# Editing a helical minibinder against an Archangiaceae HEPN domain

The starting design is a 71-residue minibinder that lays two helices against a HEPN domain-containing protein from Archangiaceae.

Target sequence: MTARVGTREPMSEVGASNEGGGRGRAMERKAWENLAAARVFLDVEEPCPNAAASRAYYAAYHACWHAMNEAGIPTPEVRSGVYYFLHDPLPQDALEAGVLDRQASEVLDWLVDLRVAADYVVDDLTVELVKEALEMATSFVRRLLGEEPTW

Starting binder: SKEIELERKLIKQLRKNFRELAIKTQKALEENKDDEEKRKEILKKYGEEQQKITEQYSKDLKEGLEELAKQ

Folding the sequences together gives this model.
Amino acid sequence: MTARVGTREPMSEVGASNEGGGRGRAMERKAWENLAAARVFLDVEEPCPNAAASRAYYAAYHACWHAMNEAGIPTPEVRSGVYYFLHDPLPQDALEAGVLDRQASEVLDWLVDLRVAADYVVDDLTVELVKEALEMATSFVRRLLGEEPTW
Amino acid sequence: SKEIELERKLIKQLRKNFRELAIKTQKALEENKDDEEKRKEILKKYGEEQQKITEQYSKDLKEGLEELAKQ
Repeated sequence: MTARVGTREPMSEVGASNEGGGRGRAMERKAWENLAAARVFLDVEEPCPNAAASRAYYAAYHACWHAMNEAGIPTPEVRSGVYYFLHDPLPQDALEAGVLDRQASEVLDWLVDLRVAADYVVDDLTVELVKEALEMATSFVRRLLGEEPTW
Repeated sequence: SKEIELERKLIKQLRKNFRELAIKTQKALEENKDDEEKRKEILKKYGEEQQKITEQYSKDLKEGLEELAKQ
């Protein structure tokens, strides 16, 4: 999407505040970087499903915030905390903003579930479960950002 | 598969349990802003309950997988 020179920005209220453009491109880059990292964690000889789940979540997280910023909703100042990490409002906030439909909001909410499990329990997530999650995250990111950059 | 469906169900329950504990803990901390000893006790209990939740998840996963393997 952003690879096309001369592409107009989507119709949104963001047009009145283009100062976030540089940060928006950083979030797009981070979304694709995390998605690529998730693939690597699953493609190695001994897969790392917990790391892959975390990277898949952060890919969708950054893609969602990019789309929120394009809609004129600024990223809030984030302070780390158990409440915010575990009771993540982003899936619902993005649904209410019209940035995500219900199905996409549920995908993001599920990726949060997986990230919490990956971070807090000693048991490894099942590789097949995480591969499915990575496919869901890939579709989510493509829907919001368009085609993956060639590298 | 039945194993993946079990894992998915237990992961959803895990986060639900963590979320409920975090909300309860935050409320207790807010109600005791000026009582340092009480706040320490609240945080200690939070850590103990969080550990119990993770241990229950691991137990439920192990037992569920064992039950499925018998079928």

Helix 1 of the binder makes most of the contacts, running from the target's Thr126 past Trp110 and Asp113 to Leu86 and Tyr83. Helix 2 lies along the target's Tyr120, Val121 and Asp123. Every structure and binding effect here is computed, not measured. Each mutant is compared with the parent sequence, meaning the best design up to that point.

## Histidine in place of Glu7

The predicted outcome for histidine in place of Glu7 is a large loss of affinity. The binder's glutamate hydrogen-bonds to both the backbone and side chain of the target's Thr126. Histidine only packs against nearby Leu129, and helix 2 loses contacts too. The ring probably cannot reproduce the carboxylate's hydrogen-bonding geometry, so Glu7 stays.

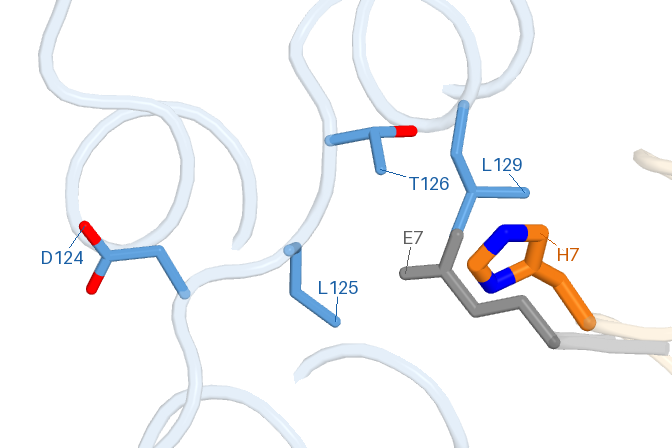
Histidine in place of Glu7 near Thr126 and Leu129, with the old side chain gray, the new one orange and target residues blue. Dashes in these pictures mark polar contacts in a single prediction; the discussion ignores those that don't recur across predictions.

## Alanine in place of Thr54

Relative to the parent sequence, alanine in place of Thr54 is predicted to favor complex formation. Threonine packs against the target's Val121, whereas alanine only grazes Val121 and Tyr120, and the binder's Gln26 loses touch with the target's Tyr83. These contacts don't explain the gain, though alanine's preference for helices may help. This mutant becomes the parent sequence.

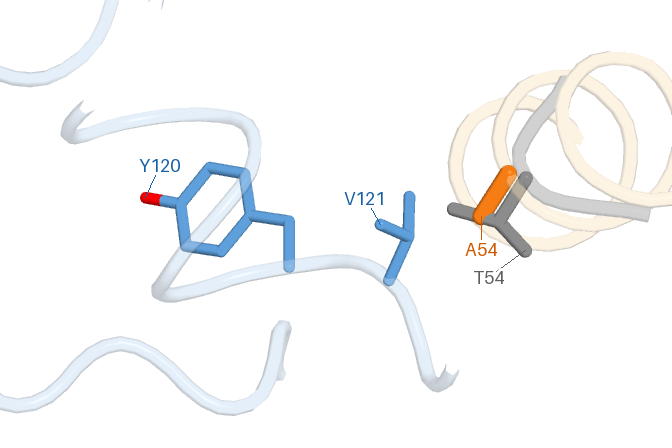
Alanine in place of Thr54, with the target's Tyr120 and Val121.

## Serine in place of Lys45

The binder with serine in place of Lys45 is expected to roughly match the parent sequence. Neither side chain at this helix 2 position makes a lasting contact with the target, so there is little to gain or lose. The edit is not kept.

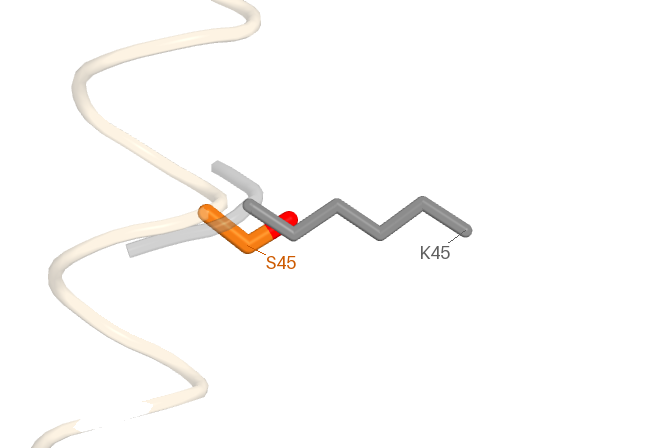
Serine in place of Lys45, with no target residue close enough to draw.

## Threonine in place of Arg8

As far as predicted binding goes, threonine in place of Arg8 is detrimental. Arginine packs on the target's Trp110 and forms a salt bridge with Glu132. Threonine is short and uncharged, so it loses the bridge and hardly reaches the ring. The binder's Ile11 and Lys12 also come off Trp110, and a new salt bridge from Lys12 to the target's Asp113 apparently cannot compensate. Arg8 stays.

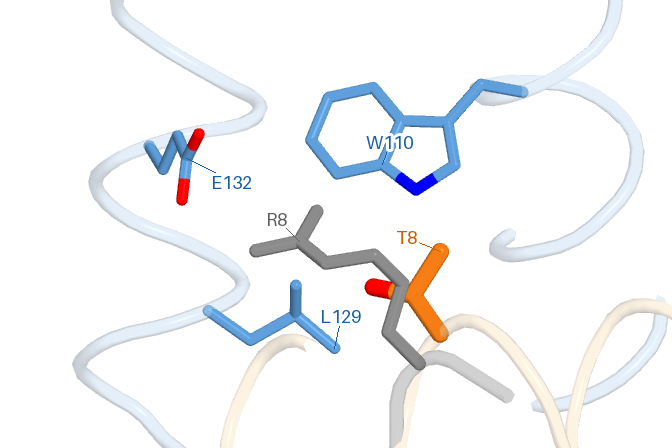
Threonine in place of Arg8, with the target's Trp110, Leu129 and Glu132.

## Arginine in place of Leu14

Modelled affinity with arginine in place of Leu14 is sharply reduced. This helix 1 leucine rests on the target's Ala117 and Val121, a nonpolar patch. The mutant has no reliably predicted placement, so its contacts are unknown, but burying a charge there would plausibly be costly. The leucine is retained.

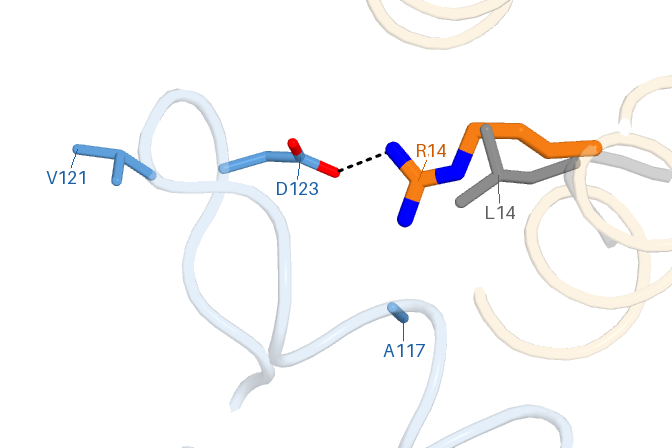
Arginine in place of Leu14, with the target's Ala117, Val121 and Asp123.

## Tyrosine in place of Ile11

For tyrosine in place of Ile11, the prediction is a large drop in affinity. The binder's isoleucine nestles among the target's Trp110, Asp113, Leu114 and Ala117. With tyrosine, no convincing complex emerges. The likely problem is a ring too bulky for a space that suits a compact, branched side chain. The edit is dropped.

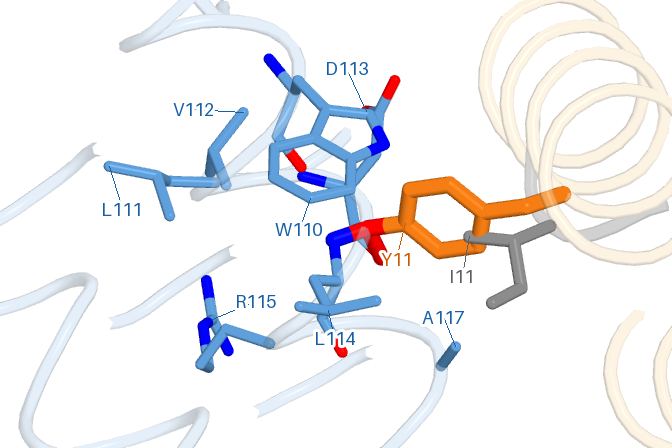
Tyrosine in place of Ile11, with target residues including Trp110, Asp113, Leu114 and Ala117.

## Lysine in place of Leu14

Compared with the parent sequence, lysine in place of Leu14 is predicted to strongly disfavor complex formation. As with arginine, the binder's position becomes uncertain. Lysine is slimmer, but it still brings a charge to the target's Ala117 and Val121, which suggests that polarity is the shared problem. Leu14 stays.

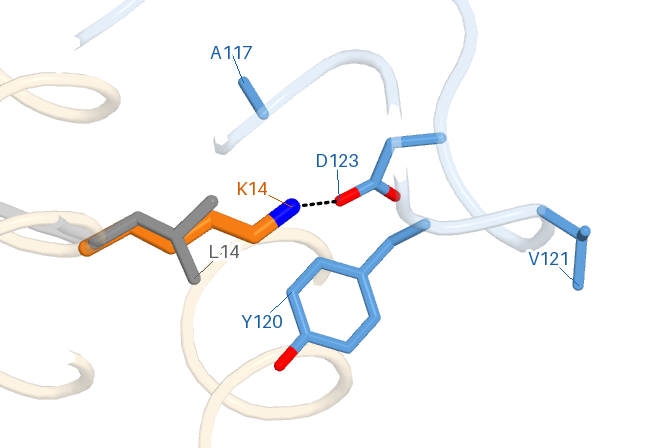
Lysine in place of Leu14, with the target's Ala117, Tyr120, Val121 and Asp123.

## Aspartate in place of Arg19

The binder with aspartate in place of Arg19 is predicted to outbind the parent sequence. Both side chains hydrogen-bond to and pack against the target's His87, so the contacts alone say little about why. A carboxylate may be the better partner for histidine, particularly if the ring carries some positive charge. The binder's Gln26 also regains its contact with the target's Tyr83. The edit joins Ala54 in the parent sequence.

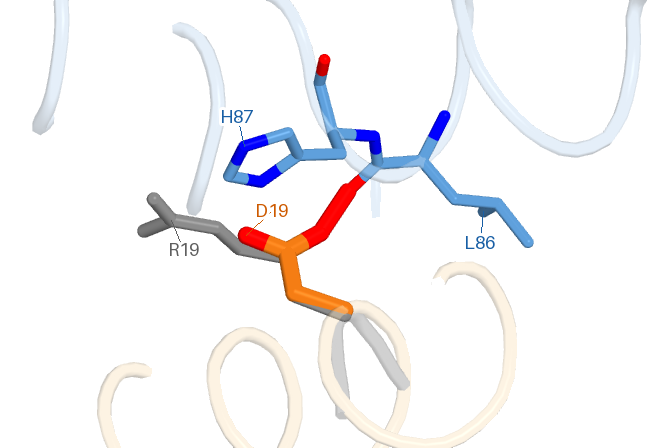
Aspartate in place of Arg19, with the target's Leu86 and His87.

## Asparagine in place of Ser58

For modelled binding, asparagine in place of Ser58 is harmful. The serine hydrogen-bonds to Asp123 in a target loop, while asparagine merely brushes Asp123 and Val121. The binder's Tyr57 and Leu61 lose their packing on Asp123 as well, which suggests that a small hydroxyl lets helix 2 sit close to this loop. Ser58 is kept.

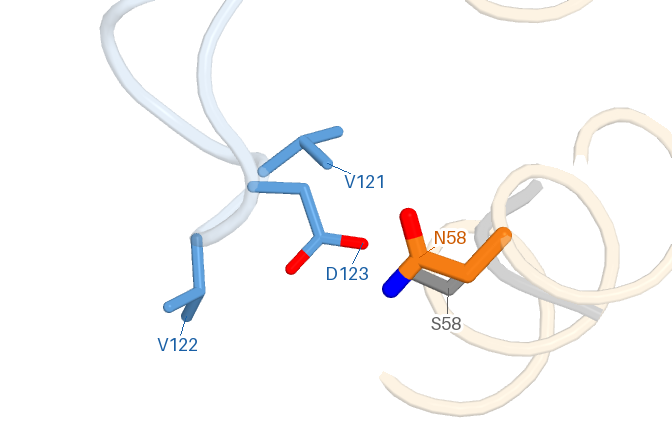
Asparagine in place of Ser58, with the target's Val121, Val122 and Asp123.

## Aspartate in place of Glu7 and glutamate in place of Leu61

With aspartate in place of Glu7 and glutamate in place of Leu61, expected affinity is greatly reduced, and the complex cannot be modelled with confidence. Aspartate may be too short to hold the hydrogen bonds to the target's Thr126. Glutamate puts a negative charge where leucine packs on the target's Asp123, inviting repulsion. Either edit or both could be responsible, and neither is kept.

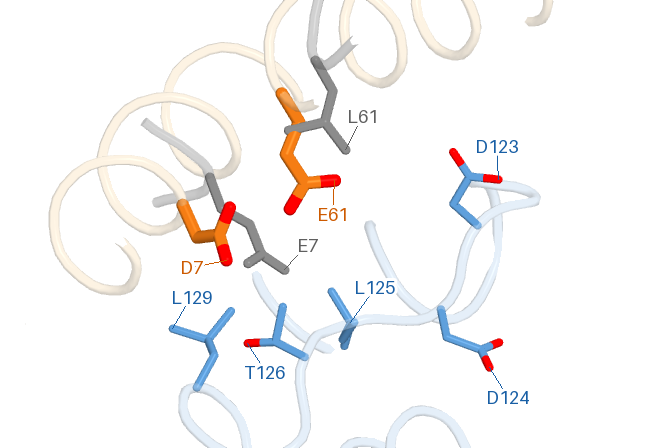
Aspartate in place of Glu7 and glutamate in place of Leu61, with the target's Asp123 through Thr126 and Leu129.

## Lysine in place of Leu14, alongside Asp19

Lysine in place of Leu14, now in the parent sequence carrying Asp19, again gives a large predicted loss of affinity. No dependable arrangement replaces leucine's packing on the target's Ala117 and Val121. Whatever Asp19 adds, it does not appear to offset a charge on this patch, and the edit is discarded.

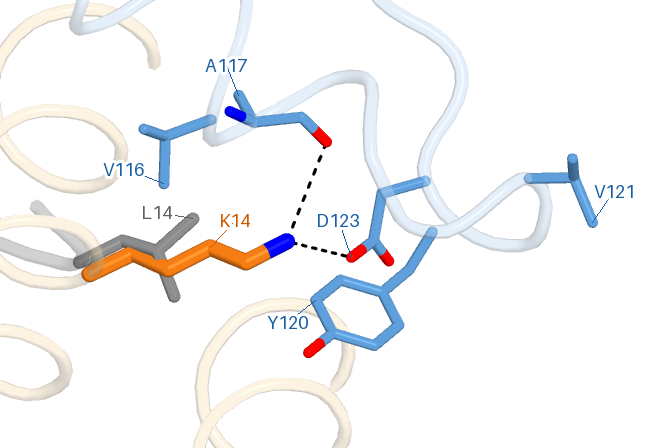
Lysine in place of Leu14, with the target's Val116, Ala117, Tyr120, Val121 and Asp123.

## Glutamine in place of Arg15

Relative to the parent sequence, glutamine in place of Arg15 seems in the prediction to weigh heavily against complex formation. This helix 1 arginine forms salt bridges with the target's Asp109 and Asp113, hydrogen-bonds to the Asp109 backbone and packs on Val112. The mutant has no well-defined binding mode, probably because shorter, neutral glutamine cannot balance those acidic residues. Arg15 stays.

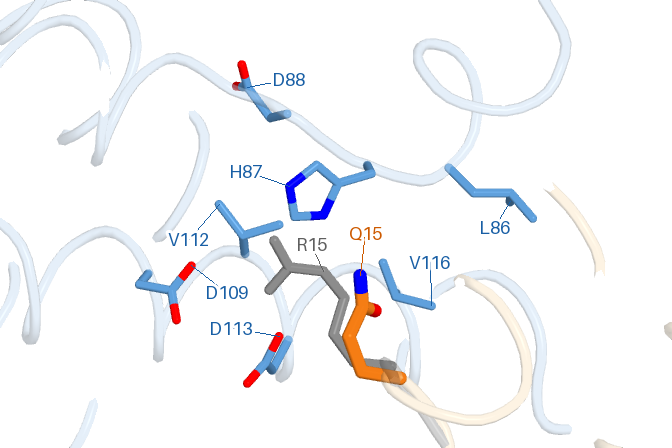
Glutamine in place of Arg15, with target residues including Asp109, Val112 and Asp113.

## Leucine in place of Ile4

The binder with leucine in place of Ile4 is predicted to be about level with the parent sequence. Isoleucine skims the target's Glu128 and Leu129, and leucine packs against these and Thr126. Extra contact at the edge of the interface seems to add little, and the edit is not carried forward.

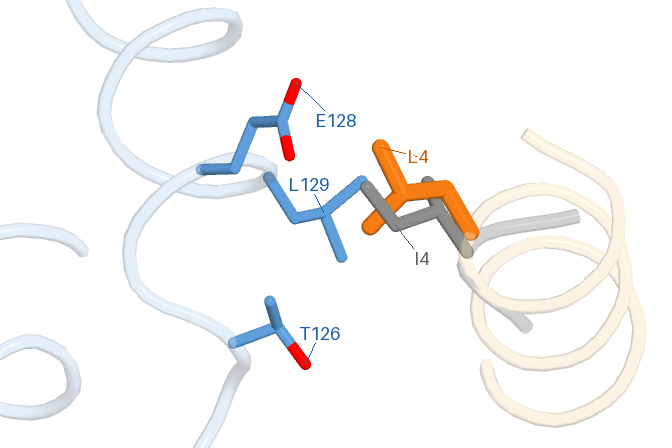
Leucine in place of Ile4, with the target's Thr126, Glu128 and Leu129.

## Leucine in place of Ala22 and glutamate in place of Leu43

As far as computed binding goes, leucine in place of Ala22 together with glutamate in place of Leu43 is beneficial. Alanine scarcely reaches the target's Val82 and Leu86, while leucine packs on both and on Tyr83. Position 43 goes from a glancing contact with Val82 to no stable contact.

Elsewhere, the binder's Arg15 gains a hydrogen bond to the backbone of the target's His87, while the binder's Gln26 and Tyr46 lose their packing on Tyr83 and Val82. Filling the hydrophobic patch is a plausible reason for the gain, but neither edit is tested alone. Both enter the parent sequence.

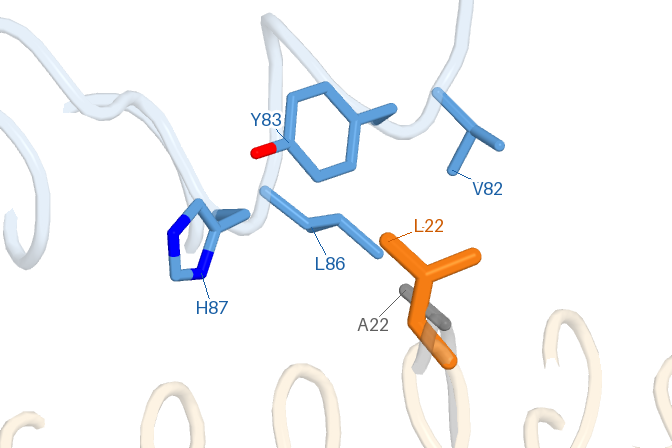
Leucine in place of Ala22, with the target's Val82, Tyr83, Leu86 and His87.

## Glutamate in place of Arg8

Predicted affinity with glutamate in place of Arg8 is much lower. Glutamate hydrogen-bonds to the target's Trp110 and packs on it and Leu129, but it trades the salt bridge with Glu132 for a like charge beside it. As with threonine, the binder's Ile11 and Lys12 leave Trp110, and Lys12 pairs with the target's Asp113. Both mutants point to the value of a long, positive side chain, with repulsion probably adding to the cost here. Arg8 remains.

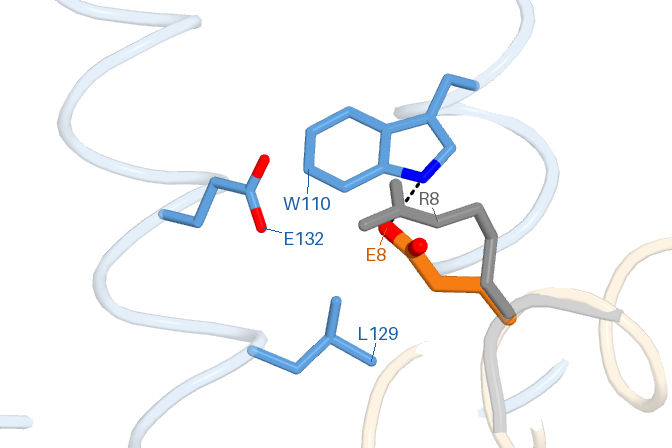
Glutamate in place of Arg8 near the target's Trp110, Leu129 and Glu132, with the old binder overlaid on the new pose.

## Asparagine in place of Phe18

The predicted result of asparagine in place of Phe18 is a large loss of affinity. The binder's phenyl ring packs among the target's Leu86, Val116 and Tyr120, whereas small, polar asparagine makes only faint contact with the latter two. The binder's Arg15 and Asp19 also lose their hydrogen bonds to the target's His87, so the ring probably helps seat its neighbors. Phe18 is kept.

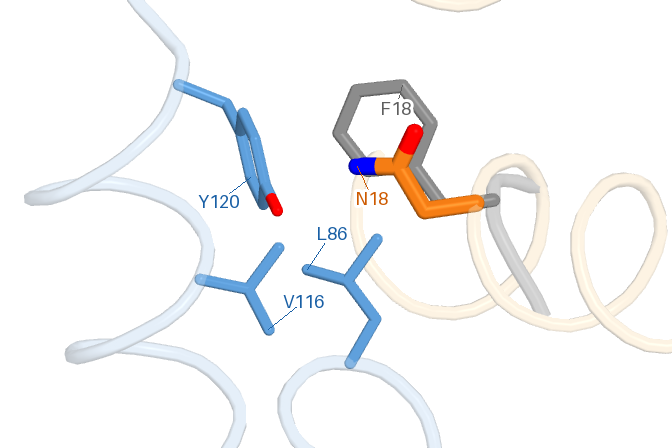
Asparagine in place of Phe18, with the target's Leu86, Val116 and Tyr120.

## The resulting design

The best design overall carries Asp19, Leu22, Glu43 and Ala54. It is predicted to bind far better than the starting design, with a confidently modelled interface.

Final binder: SKEIELERKLIKQLRKNFDELLIKTQKALEENKDDEEKRKEIEKKYGEEQQKIAEQYSKDLKEGLEELAKQ

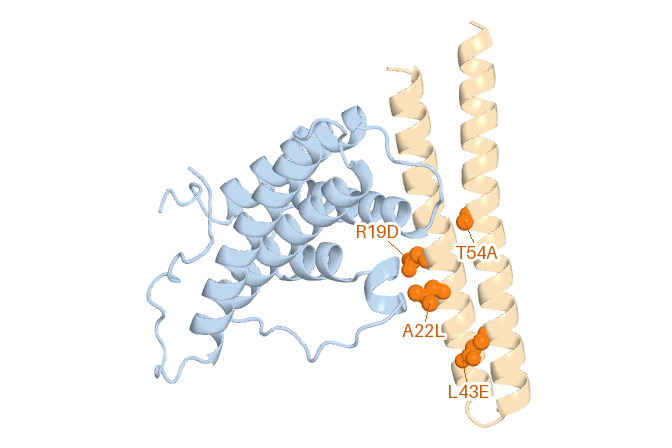
The final complex, with the target pale blue, the binder pale orange and side chains that differ from the start as orange spheres.

## What this target wants from a binder

The predictions favor a hydrophobic stripe on the binder's helix 1: compact Ile11 beside the target's Trp110 and Leu114, nonpolar Leu14 on Ala117 and Val121, and aromatic Phe18 among Leu86, Val116 and Tyr120. Leu22 extends the stripe, though its support comes from a paired edit.

Around that stripe, they favor matched polar partners. The binder's Glu7 holds the target's Thr126, Arg8 pairs with Glu132, Arg15 bridges Asp109 and Asp113, and Asp19 meets His87. On helix 2, small residues are preferred, with alanine at 54 and serine at 58 beside the target's Asp123.

The models argue against a bulky ring at binder position 11, a positive charge at 14, a small polar residue at 18, and giving up Glu7 or the arginines at 8 and 15. Positions 4 and 45 appear indifferent to the edits tried.